# A nanobody against an ArnR1-like winged helix-turn-helix protein

The target was an ArnR1-like winged helix-turn-helix domain-containing protein from Nitrososphaeria.

Target sequence: MAKVQNPDDNEATIPKIEDKILEILFTLSNQQTPLTSDDELRAFLTESTGSSNFDIALENLIVGGFVSRIGNDEYKITMNGIDEHSKRNNEGMLF

Starting nanobody, numbered sequentially along the chain: EVKLVESGGGLVQPGGSLRLSCAASGSTIILPFMGWYRQTPGKQRDLVADIALTLRAWYGDSVKGRFTISRDNTKNTVYLQMNSLKPEDTAVYYCYGITLSPRRYWGQGTQVTVSS

Modelled complex:
């Protein structure tokens, strides 16, 4: 029997985008390249998502103190962001 | 330049299993994400799963609970364990990886066919 596909089932959710931004910035901080631009963050994301969901996710991380905006268009993970990344990446549990 | 080589595709009966592998080669390559997309003829490419350097993984809704992605960071190799296969899983499976630049690379694809 046909199930109605919810269009939102095929798009990246705001929490998923937040998690991926934290992964990217955490990885960059470990590679001595801690700053990245808005355009580069978007290029790391593999899913087609509306740019408003990306903007909301990035703003949530900045307001939460997990990501700092440096200058005009550069971003880095904060110490609180590294801690939050660890909390979200519980060892042995993946959601 | 990064080269991705997939292996492990083939023909399998419904309910069966396959394991796909994809090895990345290139000088000193760091790949923040590696993963798998699939495509059936006439349809858009769909995300199957991807996995970060930290081993955090994400899955498409249609494969959650049946497929498991993993990676070996020392070999720059990603694996997809596909269990409880269904005819609708029939597709060409493409490995991908993304560099720190960022730049995205794709394999040539491997056919998976699930049929009686």
């Amino acid at each position: 029997m046909a199930k109605v596909q919810n269009p939102d089932d095929n798009e990246a959710t705001i929490p998923k985008i937040e998690d991926k931004i934290l992964e990217i910035l955490f990885t960059l901080s470990n590679q001595q390249t801690p700053l990245t631009s808005d355009d580069e963050l978007r290029a790391f994301l593999t899913e087609s998502t509306g740019s408003s969901n990306f903007d909301i996710a990035l703003e949530n991380l900045i307001v939460g103190g997990f990501v700092s905006r440096i200058g005009n268009d550069e971003y880095k993970i904060t110490m609180n962001g590294i801690d939050e990344h660890s909390k979200r990446n519980n060892e042995g549990m993946l959601f | 330049e990064v080269k991705l080589v997939e292996s492990g595709g083939g023909l399998v009966q419904p309910g069966g299993s396959l394991r796909l592998s994809c090895a990345a080669s290139g000088s000193t390559i760091i790949l923040p994400f590696m993963g798998w997309y699939r495509q059936t003829p006439g349809k858009q490419r769909d995300l199957v799963a991807d996995i970060a350097l930290t081993l955090r993984a994400w899955y498409g809704d249609s494969v959650k609970g049946r497929f498991t992605i993993s990676r070996d960071n020392t070999k720059n190799t990603v694996y997809l364990q596909m269990n409880s296969l269904k005819p609708e899983d029939t597709a060409v499976y493409y490995c991908y990886g993304i560099t720190l630049s960022p730049r995205r690379y794709w394999g040539q694809g491997t056919q998976v066919t699930v049929s009686s």

All structures were predicted, and each outcome reflects how a computed interface scored rather than any measurement of binding.

## The three binding loops

The first candidate combined Pro32Ser in CDR1 with Thr54Asn in CDR2 and scored far below the starting design, which remained the baseline. Pro32 had rested against the target's Thr27 and Phe44, while Thr54 had hydrogen-bonded to target Glu23 and Asn89. The variant could not be placed reliably. Serine offers less nonpolar surface and asparagine has a different hydrogen-bonding geometry, so either change may have contributed.

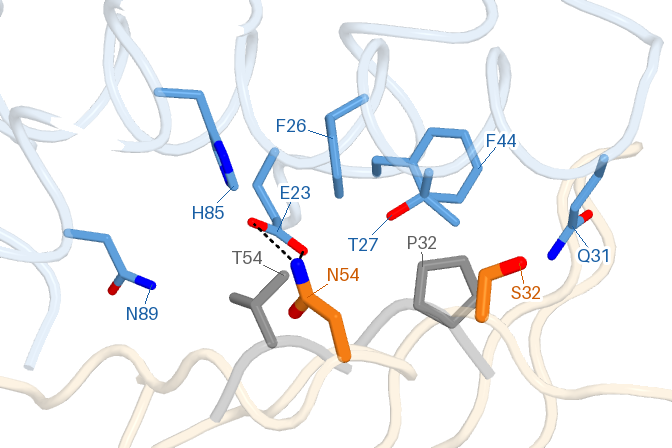
Pro32Ser and Thr54Asn, with old side chains in gray, new ones in orange and target residues, including Glu23, Thr27, Phe44 and Asn89, in blue. Here and below, any dashes link polar atoms that lie close in one sampled model; a bond that most other predictions lack is treated as absent in the text.

Thr99Ile, in CDR3, also scored far below the baseline. The threonine had only grazed target Phe44, and the isoleucine variant had no dependable binding mode. So marginal a contact did not explain so large a drop.

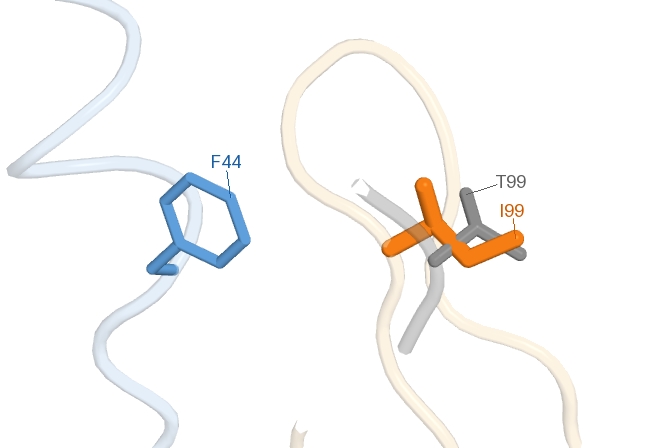
Thr99Ile beside target Phe44, with the variant laid onto the baseline pose.

Pairing Pro102Ile with Arg104Lys in CDR3 gave a score below the baseline. Pro102 had lain against target Glu40, Ala43 and Phe44, and Arg104 had touched Thr46 and hydrogen-bonded to the backbone of Ala43. The new complex was uncertain. Losing proline's rigidity may have loosened the loop, though its effect could not be separated from that of the lysine.

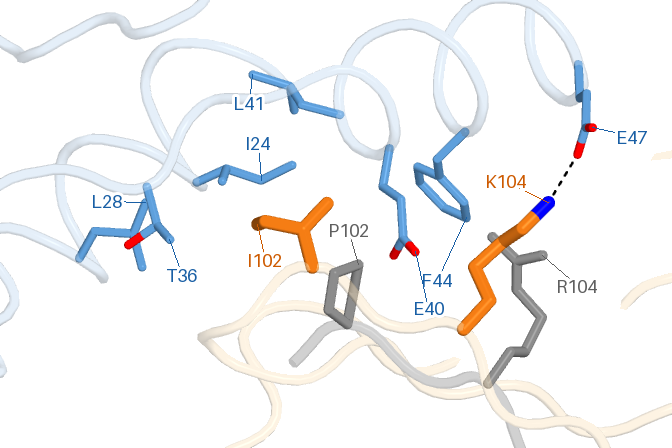
Pro102Ile and Arg104Lys with target residues including Glu40, Phe44 and Glu47.

Thr54Ile, alone in CDR2, scored below the baseline. Isoleucine keeps threonine's branched shape but lacks the hydroxyl suited to hydrogen bonding with target Glu23 and Asn89. No trustworthy placement emerged, but the result suggested that this polar site favored a polar partner.

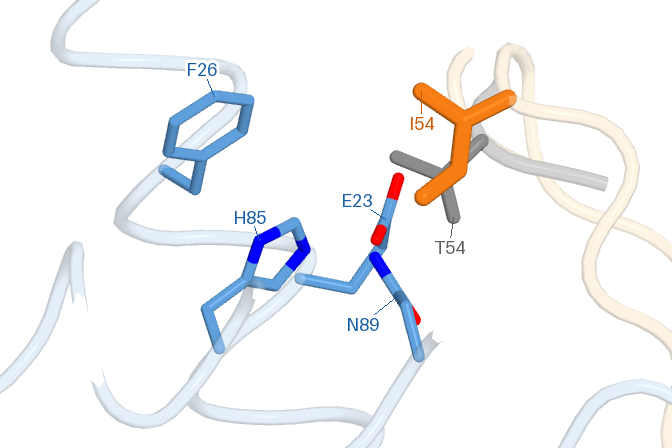
Thr54Ile among target Glu23, Phe26, His85 and Asn89.

A candidate carrying Ile98Lys and Pro102Val in CDR3 scored far below the baseline. Both original residues had leaned on target Phe44, and the prediction for their replacements was unsettled. A charge beside the aromatic ring may have been costly to bury, or the loop may have needed its proline.

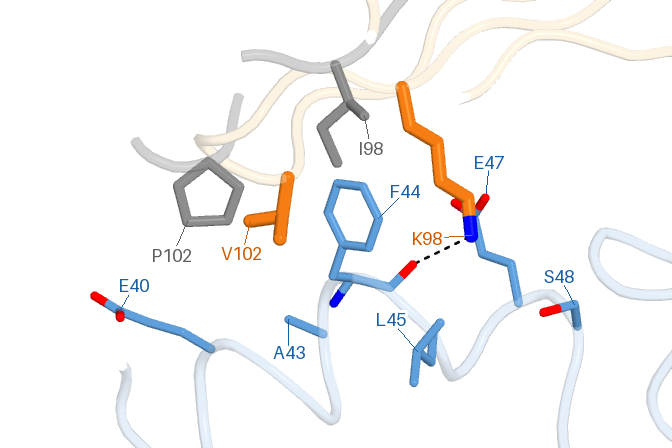
Ile98Lys and Pro102Val near target Glu40, Ala43, Phe44 and Glu47.

Pro32Ile, in CDR1, scored far above the baseline and was carried forward. Isoleucine preserved proline's contacts with target Thr27 and Phe44 and also reached Ile24, although binder Arg104 lost its packing against target Thr46. The larger branched side chain probably filled this mostly nonpolar patch more completely.

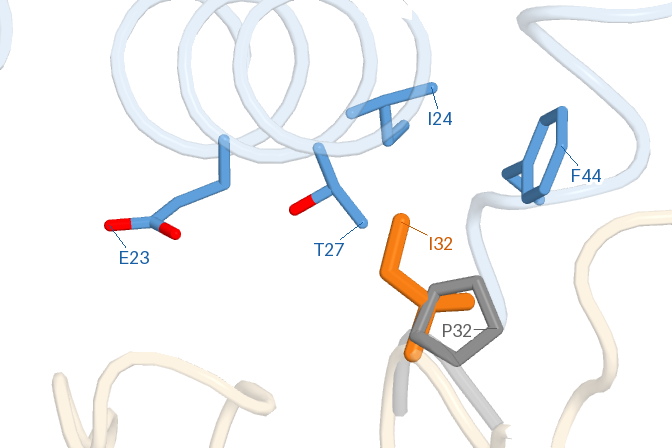
Pro32Ile with target Glu23, Ile24, Thr27 and Phe44.

## CDR2 and the charged face of the target helix

On the Ile32 baseline, Ala52Phe in CDR2 together with Pro102Ala in CDR3 scored far lower. Ala52 had sat against target Glu23, and Pro102 against Ala43 and Phe44. The candidate added bulk to one loop and removed a constraint from another, and without a credible model of the complex neither could be singled out.

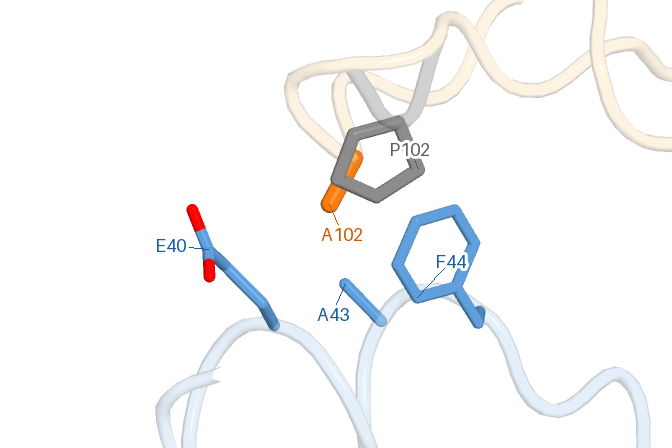
Pro102Ala beside target Glu40, Ala43 and Phe44.

The CDR2 substitution Arg56Thr scored below the baseline. Arginine had formed a salt bridge with target Asp19, hydrogen-bonded to Asn89 and lain along Asn89 and Gly92. Threonine made hydrogen bonds to target Glu23 and Asn89 instead. These apparently did not compensate for the lost charge pairing and reach.

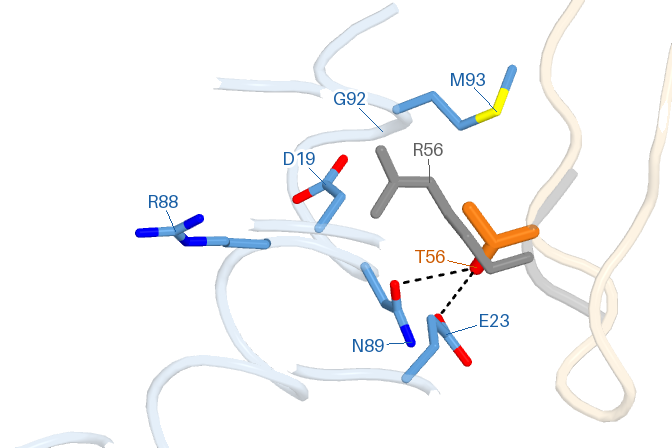
Arg56Thr with target residues including Asp19, Glu23, Asn89 and Gly92.

Arg56Lys in CDR2, combined with Arg104Ser in CDR3, scored above the baseline, and both were kept. Lysine retained the salt bridge to target Asp19 and fitted against Asp19 and Asn89. Ser104 made no lasting contact, giving up arginine's hydrogen bonds to the target backbone at Ala43 and Leu45. Those bonds therefore seemed dispensable, though the gain could not be assigned to either substitution.

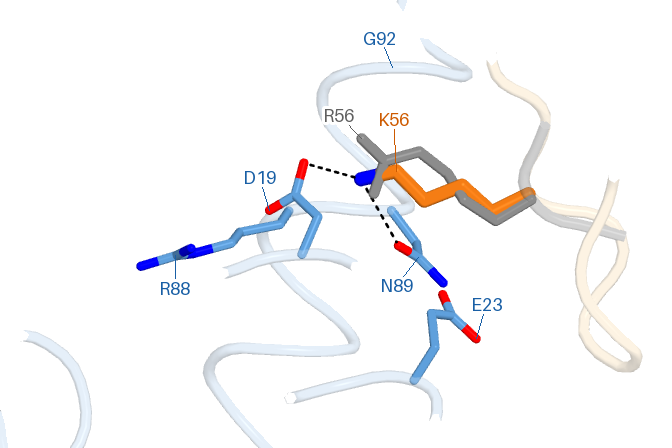
Arg56Lys with target Asp19, Glu23, Arg88, Asn89 and Gly92.

Tried by itself, Ala52Phe scored far below this new baseline. Where alanine had met only target Glu23, the ring extended to Ile24 and Thr27, and the nanobody shifted. Binder Ile32 lost target Ile24, Phe33 lost Glu23 and Thr54 lost Phe26, while Trp58 gained a hydrogen bond to Asp19. In this orientation, the ring seemed to compete for the patch that Ile32 already occupied.

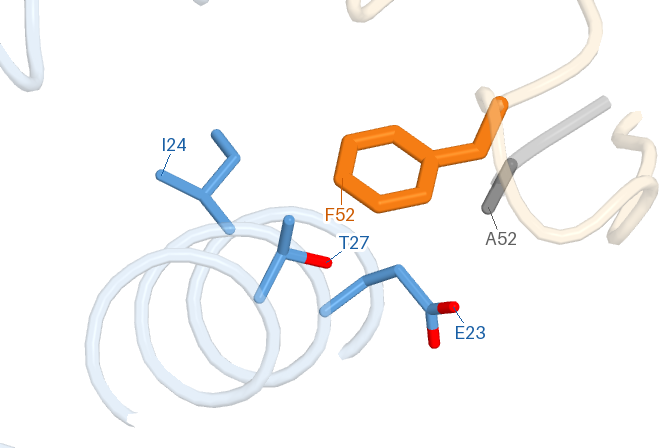
Ala52Phe against target Glu23, Ile24 and Thr27.

With Asp50Thr in CDR2, the score fell far below the baseline. The aspartate had made a salt bridge with target Lys20 while lying near the like charge of Glu47. Neutral threonine left the binding mode unresolved, which suggested that the attraction mattered more than any relief from repulsion.

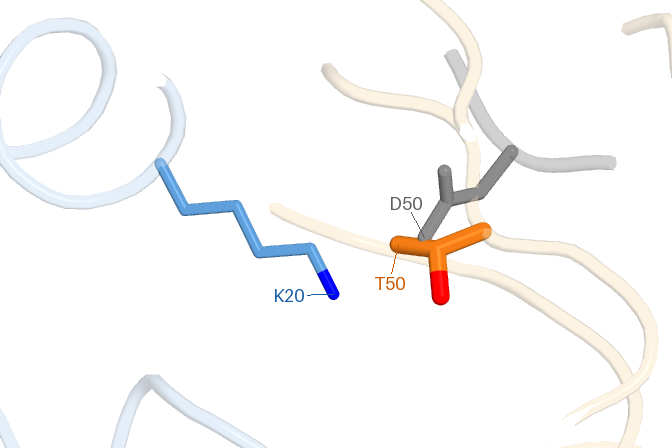
Asp50Thr beside target Lys20.

The reversion Ile32Pro in CDR1, joined by Lys56Ser in CDR2, scored far below the baseline. Ile32 had covered target Ile24, Thr27 and Phe44, and Lys56 had paired with Asp19. The new contacts could not be established, but the decline agreed with the earlier comparisons, which favored isoleucine over proline at 32 and a long cation over a short neutral residue at 56.

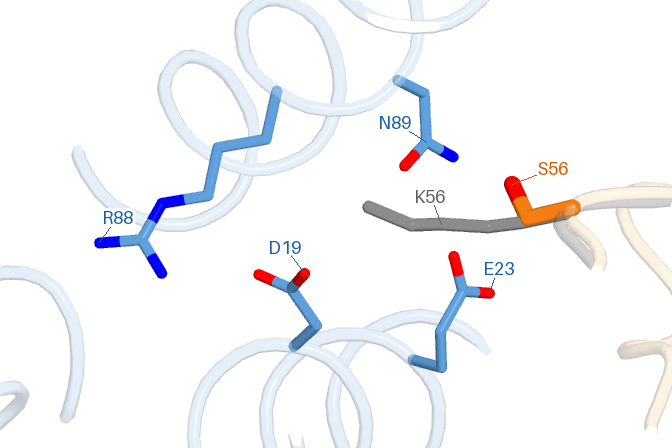
Lys56Ser laid onto the baseline pose, with target Asp19, Glu23, Arg88 and Asn89.

## The rim near target Gln31 and the CDR2 surface

Leu100Ala, in CDR3, scored far below the baseline. Leucine had rested on target Gln31, whereas alanine only brushed Leu28, Gln31 and Thr33. The nanobody moved: its Phe33 gained target Phe44, but Ile32 lost Ile24, Lys56 lost its packing against Asp19 and Ile98 lost Thr46. Leucine's bulk may thus have braced the orientation of the whole binder.

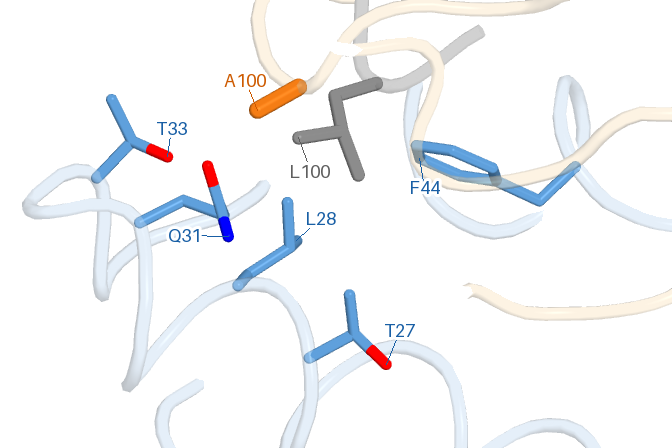
Leu100Ala with target Thr27, Leu28, Gln31, Thr33 and Phe44.

Asp50Ala and Trp58Tyr, both in CDR2, together scored far below the baseline. Asp50 had paired with target Lys20, and the tryptophan had spread across Lys16, Asp19, Lys20 and Glu23. The candidate found no reliable position. Loss of the acid could have been enough, judging from Asp50Thr, so the effect of the smaller ring remained unknown.

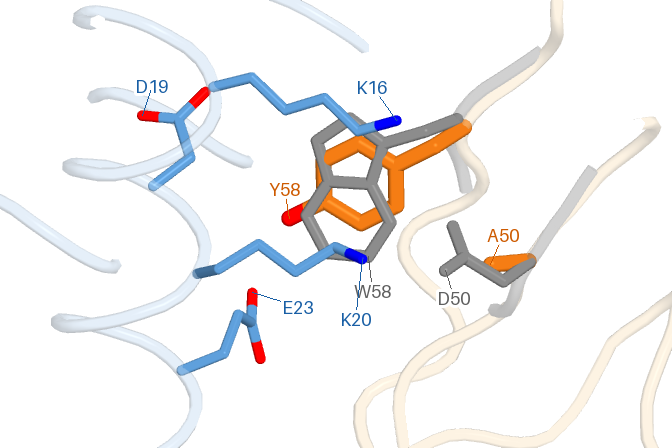
Asp50Ala and Trp58Tyr laid onto the baseline pose, with target Lys16, Asp19, Lys20 and Glu23.

Thr28Asn in CDR1 and Ala52Phe in CDR2 together scored above the baseline, and both were carried forward. Phe52 now lay along target Asp19, Lys20 and Glu23, leaving Ile24 and Thr27 to binder Ile32. Ile32 also gained target Glu23, Asp50 added a salt bridge to Lys16, and the Leu53 backbone hydrogen-bonded to Glu23. In exchange, binder Trp58 gave up Lys20 and Glu23, and Thr54 gave up Phe26.

Ala52Phe alone had scored far below the same baseline, so Thr28Asn distinguished the two results. Yet neither residue at position 28 made a persistent target contact, and the contacts did not explain its influence. The ring's value appeared to depend on where it settled.

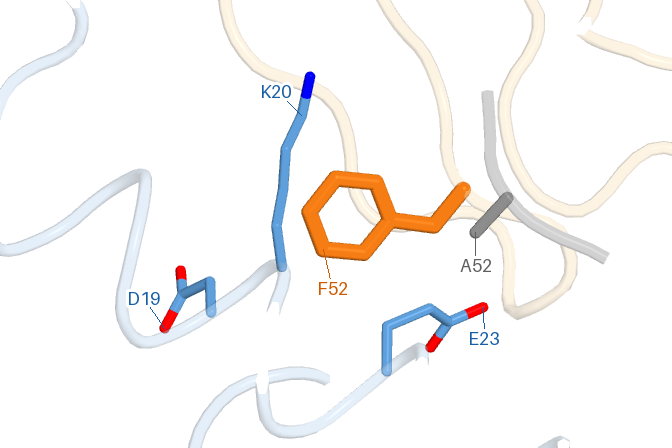
Ala52Phe against target Asp19, Lys20 and Glu23.

The CDR3 pair Leu100Tyr and Pro102Val scored far below the updated baseline. Leu100 had contacted target Thr27 and Gln31, and Pro102 had contacted Ala43 and Phe44. The variant's placement was doubtful. Tyrosine may have fitted poorly, or valine may have altered the loop. Every candidate that replaced Pro102 had scored lower, but each had carried another substitution too.

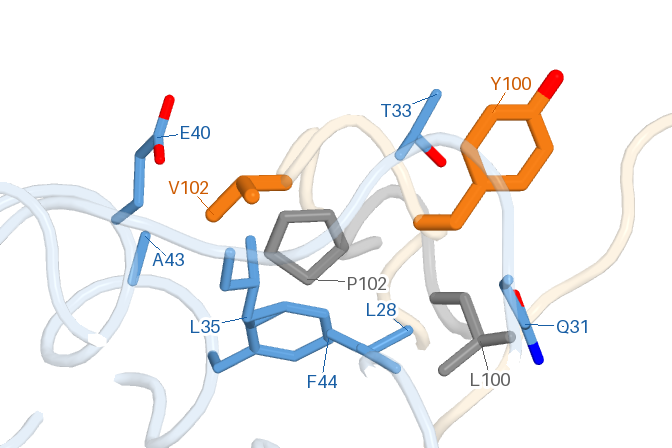
Leu100Tyr and Pro102Val with target residues including Gln31, Ala43 and Phe44.

Ile30Pro, in CDR1, gave a score far below the baseline. Isoleucine had only skimmed target Gln31, and proline held no stable contact, yet the binder shifted. Its Phe52 moved onto target Ile24 and Thr27 and Trp58 regained Lys20, while Ile32 lost Glu23 and Ile24 and Phe33 lost Glu23. This resembled the arrangement with Ala52Phe alone, and proline may have brought it about by reshaping the CDR1 backbone.

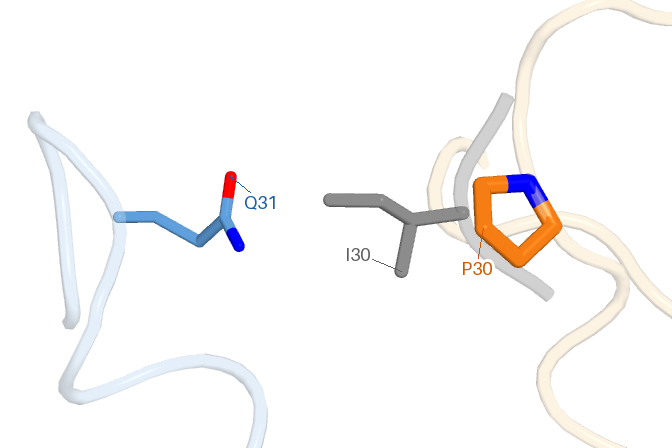
Ile30Pro near target Gln31.

## The salt bridges and their neighbors

A candidate with Leu53Ser and Lys56Arg in CDR2 scored far below the baseline. The Leu53 backbone had bonded to target Glu23, while Lys56 had formed a salt bridge with Asp19 and a hydrogen bond to the backbone of Arg88. No convincing complex was predicted. Since serine retains the backbone group and arginine the charge, these contacts offered no simple explanation.

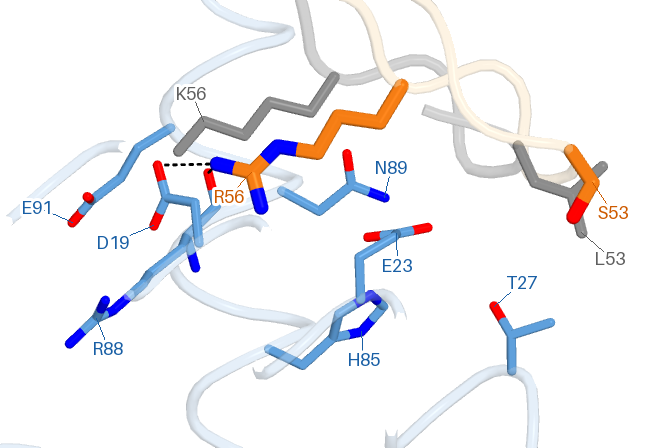
Leu53Ser and Lys56Arg with target residues including Asp19, Glu23, Arg88 and Asn89.

Asp50Met in CDR2 with Ile98Leu in CDR3 also scored far below the baseline. Asp50 had bridged target Lys16 and Lys20, and Ile98 had fitted against Phe44 and Thr46. The variant's contacts were uncertain. Removing the charge was a plausible cause, in line with the other replacements of Asp50, although leucine's different branching may have added to it.

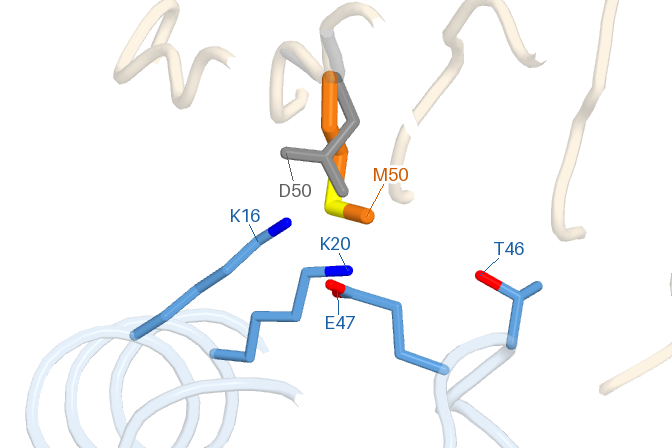
Asp50Met laid onto the baseline pose, with target Lys16, Lys20, Thr46 and Glu47.

## The interface as a whole

The best design carried Thr28Asn, Pro32Ile, Ala52Phe, Arg56Lys and Arg104Ser. It scored far above the starting nanobody, and its interface was predicted with confidence.

Final sequence: EVKLVESGGGLVQPGGSLRLSCAASGSNIILIFMGWYRQTPGKQRDLVADIFLTLKAWYGDSVKGRFTISRDNTKNTVYLQMNSLKPEDTAVYYCYGITLSPRSYWGQGTQVTVSS

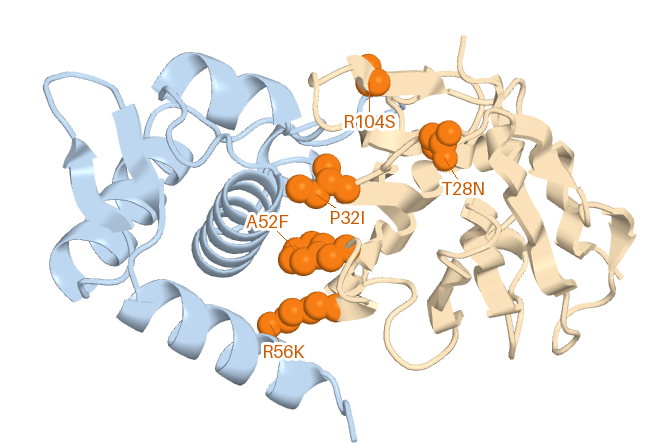
The final complex, with the target in pale blue, the binder in pale orange and the side chains that differ from the start as orange spheres.

The predictions favored a binder that covered the target's Ile24, Thr27 and Phe44 with nonpolar side chains. Isoleucine at binder position 32 gave the clearest gain from a single substitution. Ile98 and Pro102 completed the cover of target Phe44, and position 100 did much better with leucine than alanine beside Gln31. Binder Phe33, Tyr37, Leu47 and Tyr96 also lined the interface but were never varied.

On the charged face, the predictions favored complementary partners: an acid at binder position 50 for target Lys16 and Lys20, a long cation at 56 for Asp19, and threonine's hydroxyl at 54 for Glu23 and Asn89. Binder Trp58 supplied a broad aromatic surface alongside them. Phenylalanine at 52 was favored only in the company of Asn28, with its ring lying over target Asp19, Lys20 and Glu23.

The changes to avoid, by these predictions, were removing the charge at 50 or 56, making 54 nonpolar, trimming 100 to alanine, and letting a ring at 52 intrude on the patch held by Ile32. Replacing Pro102 was suspect, though never tested alone. Thr99Ile and Ile30Pro showed that even residues with little direct contact could matter greatly to the modelled interface.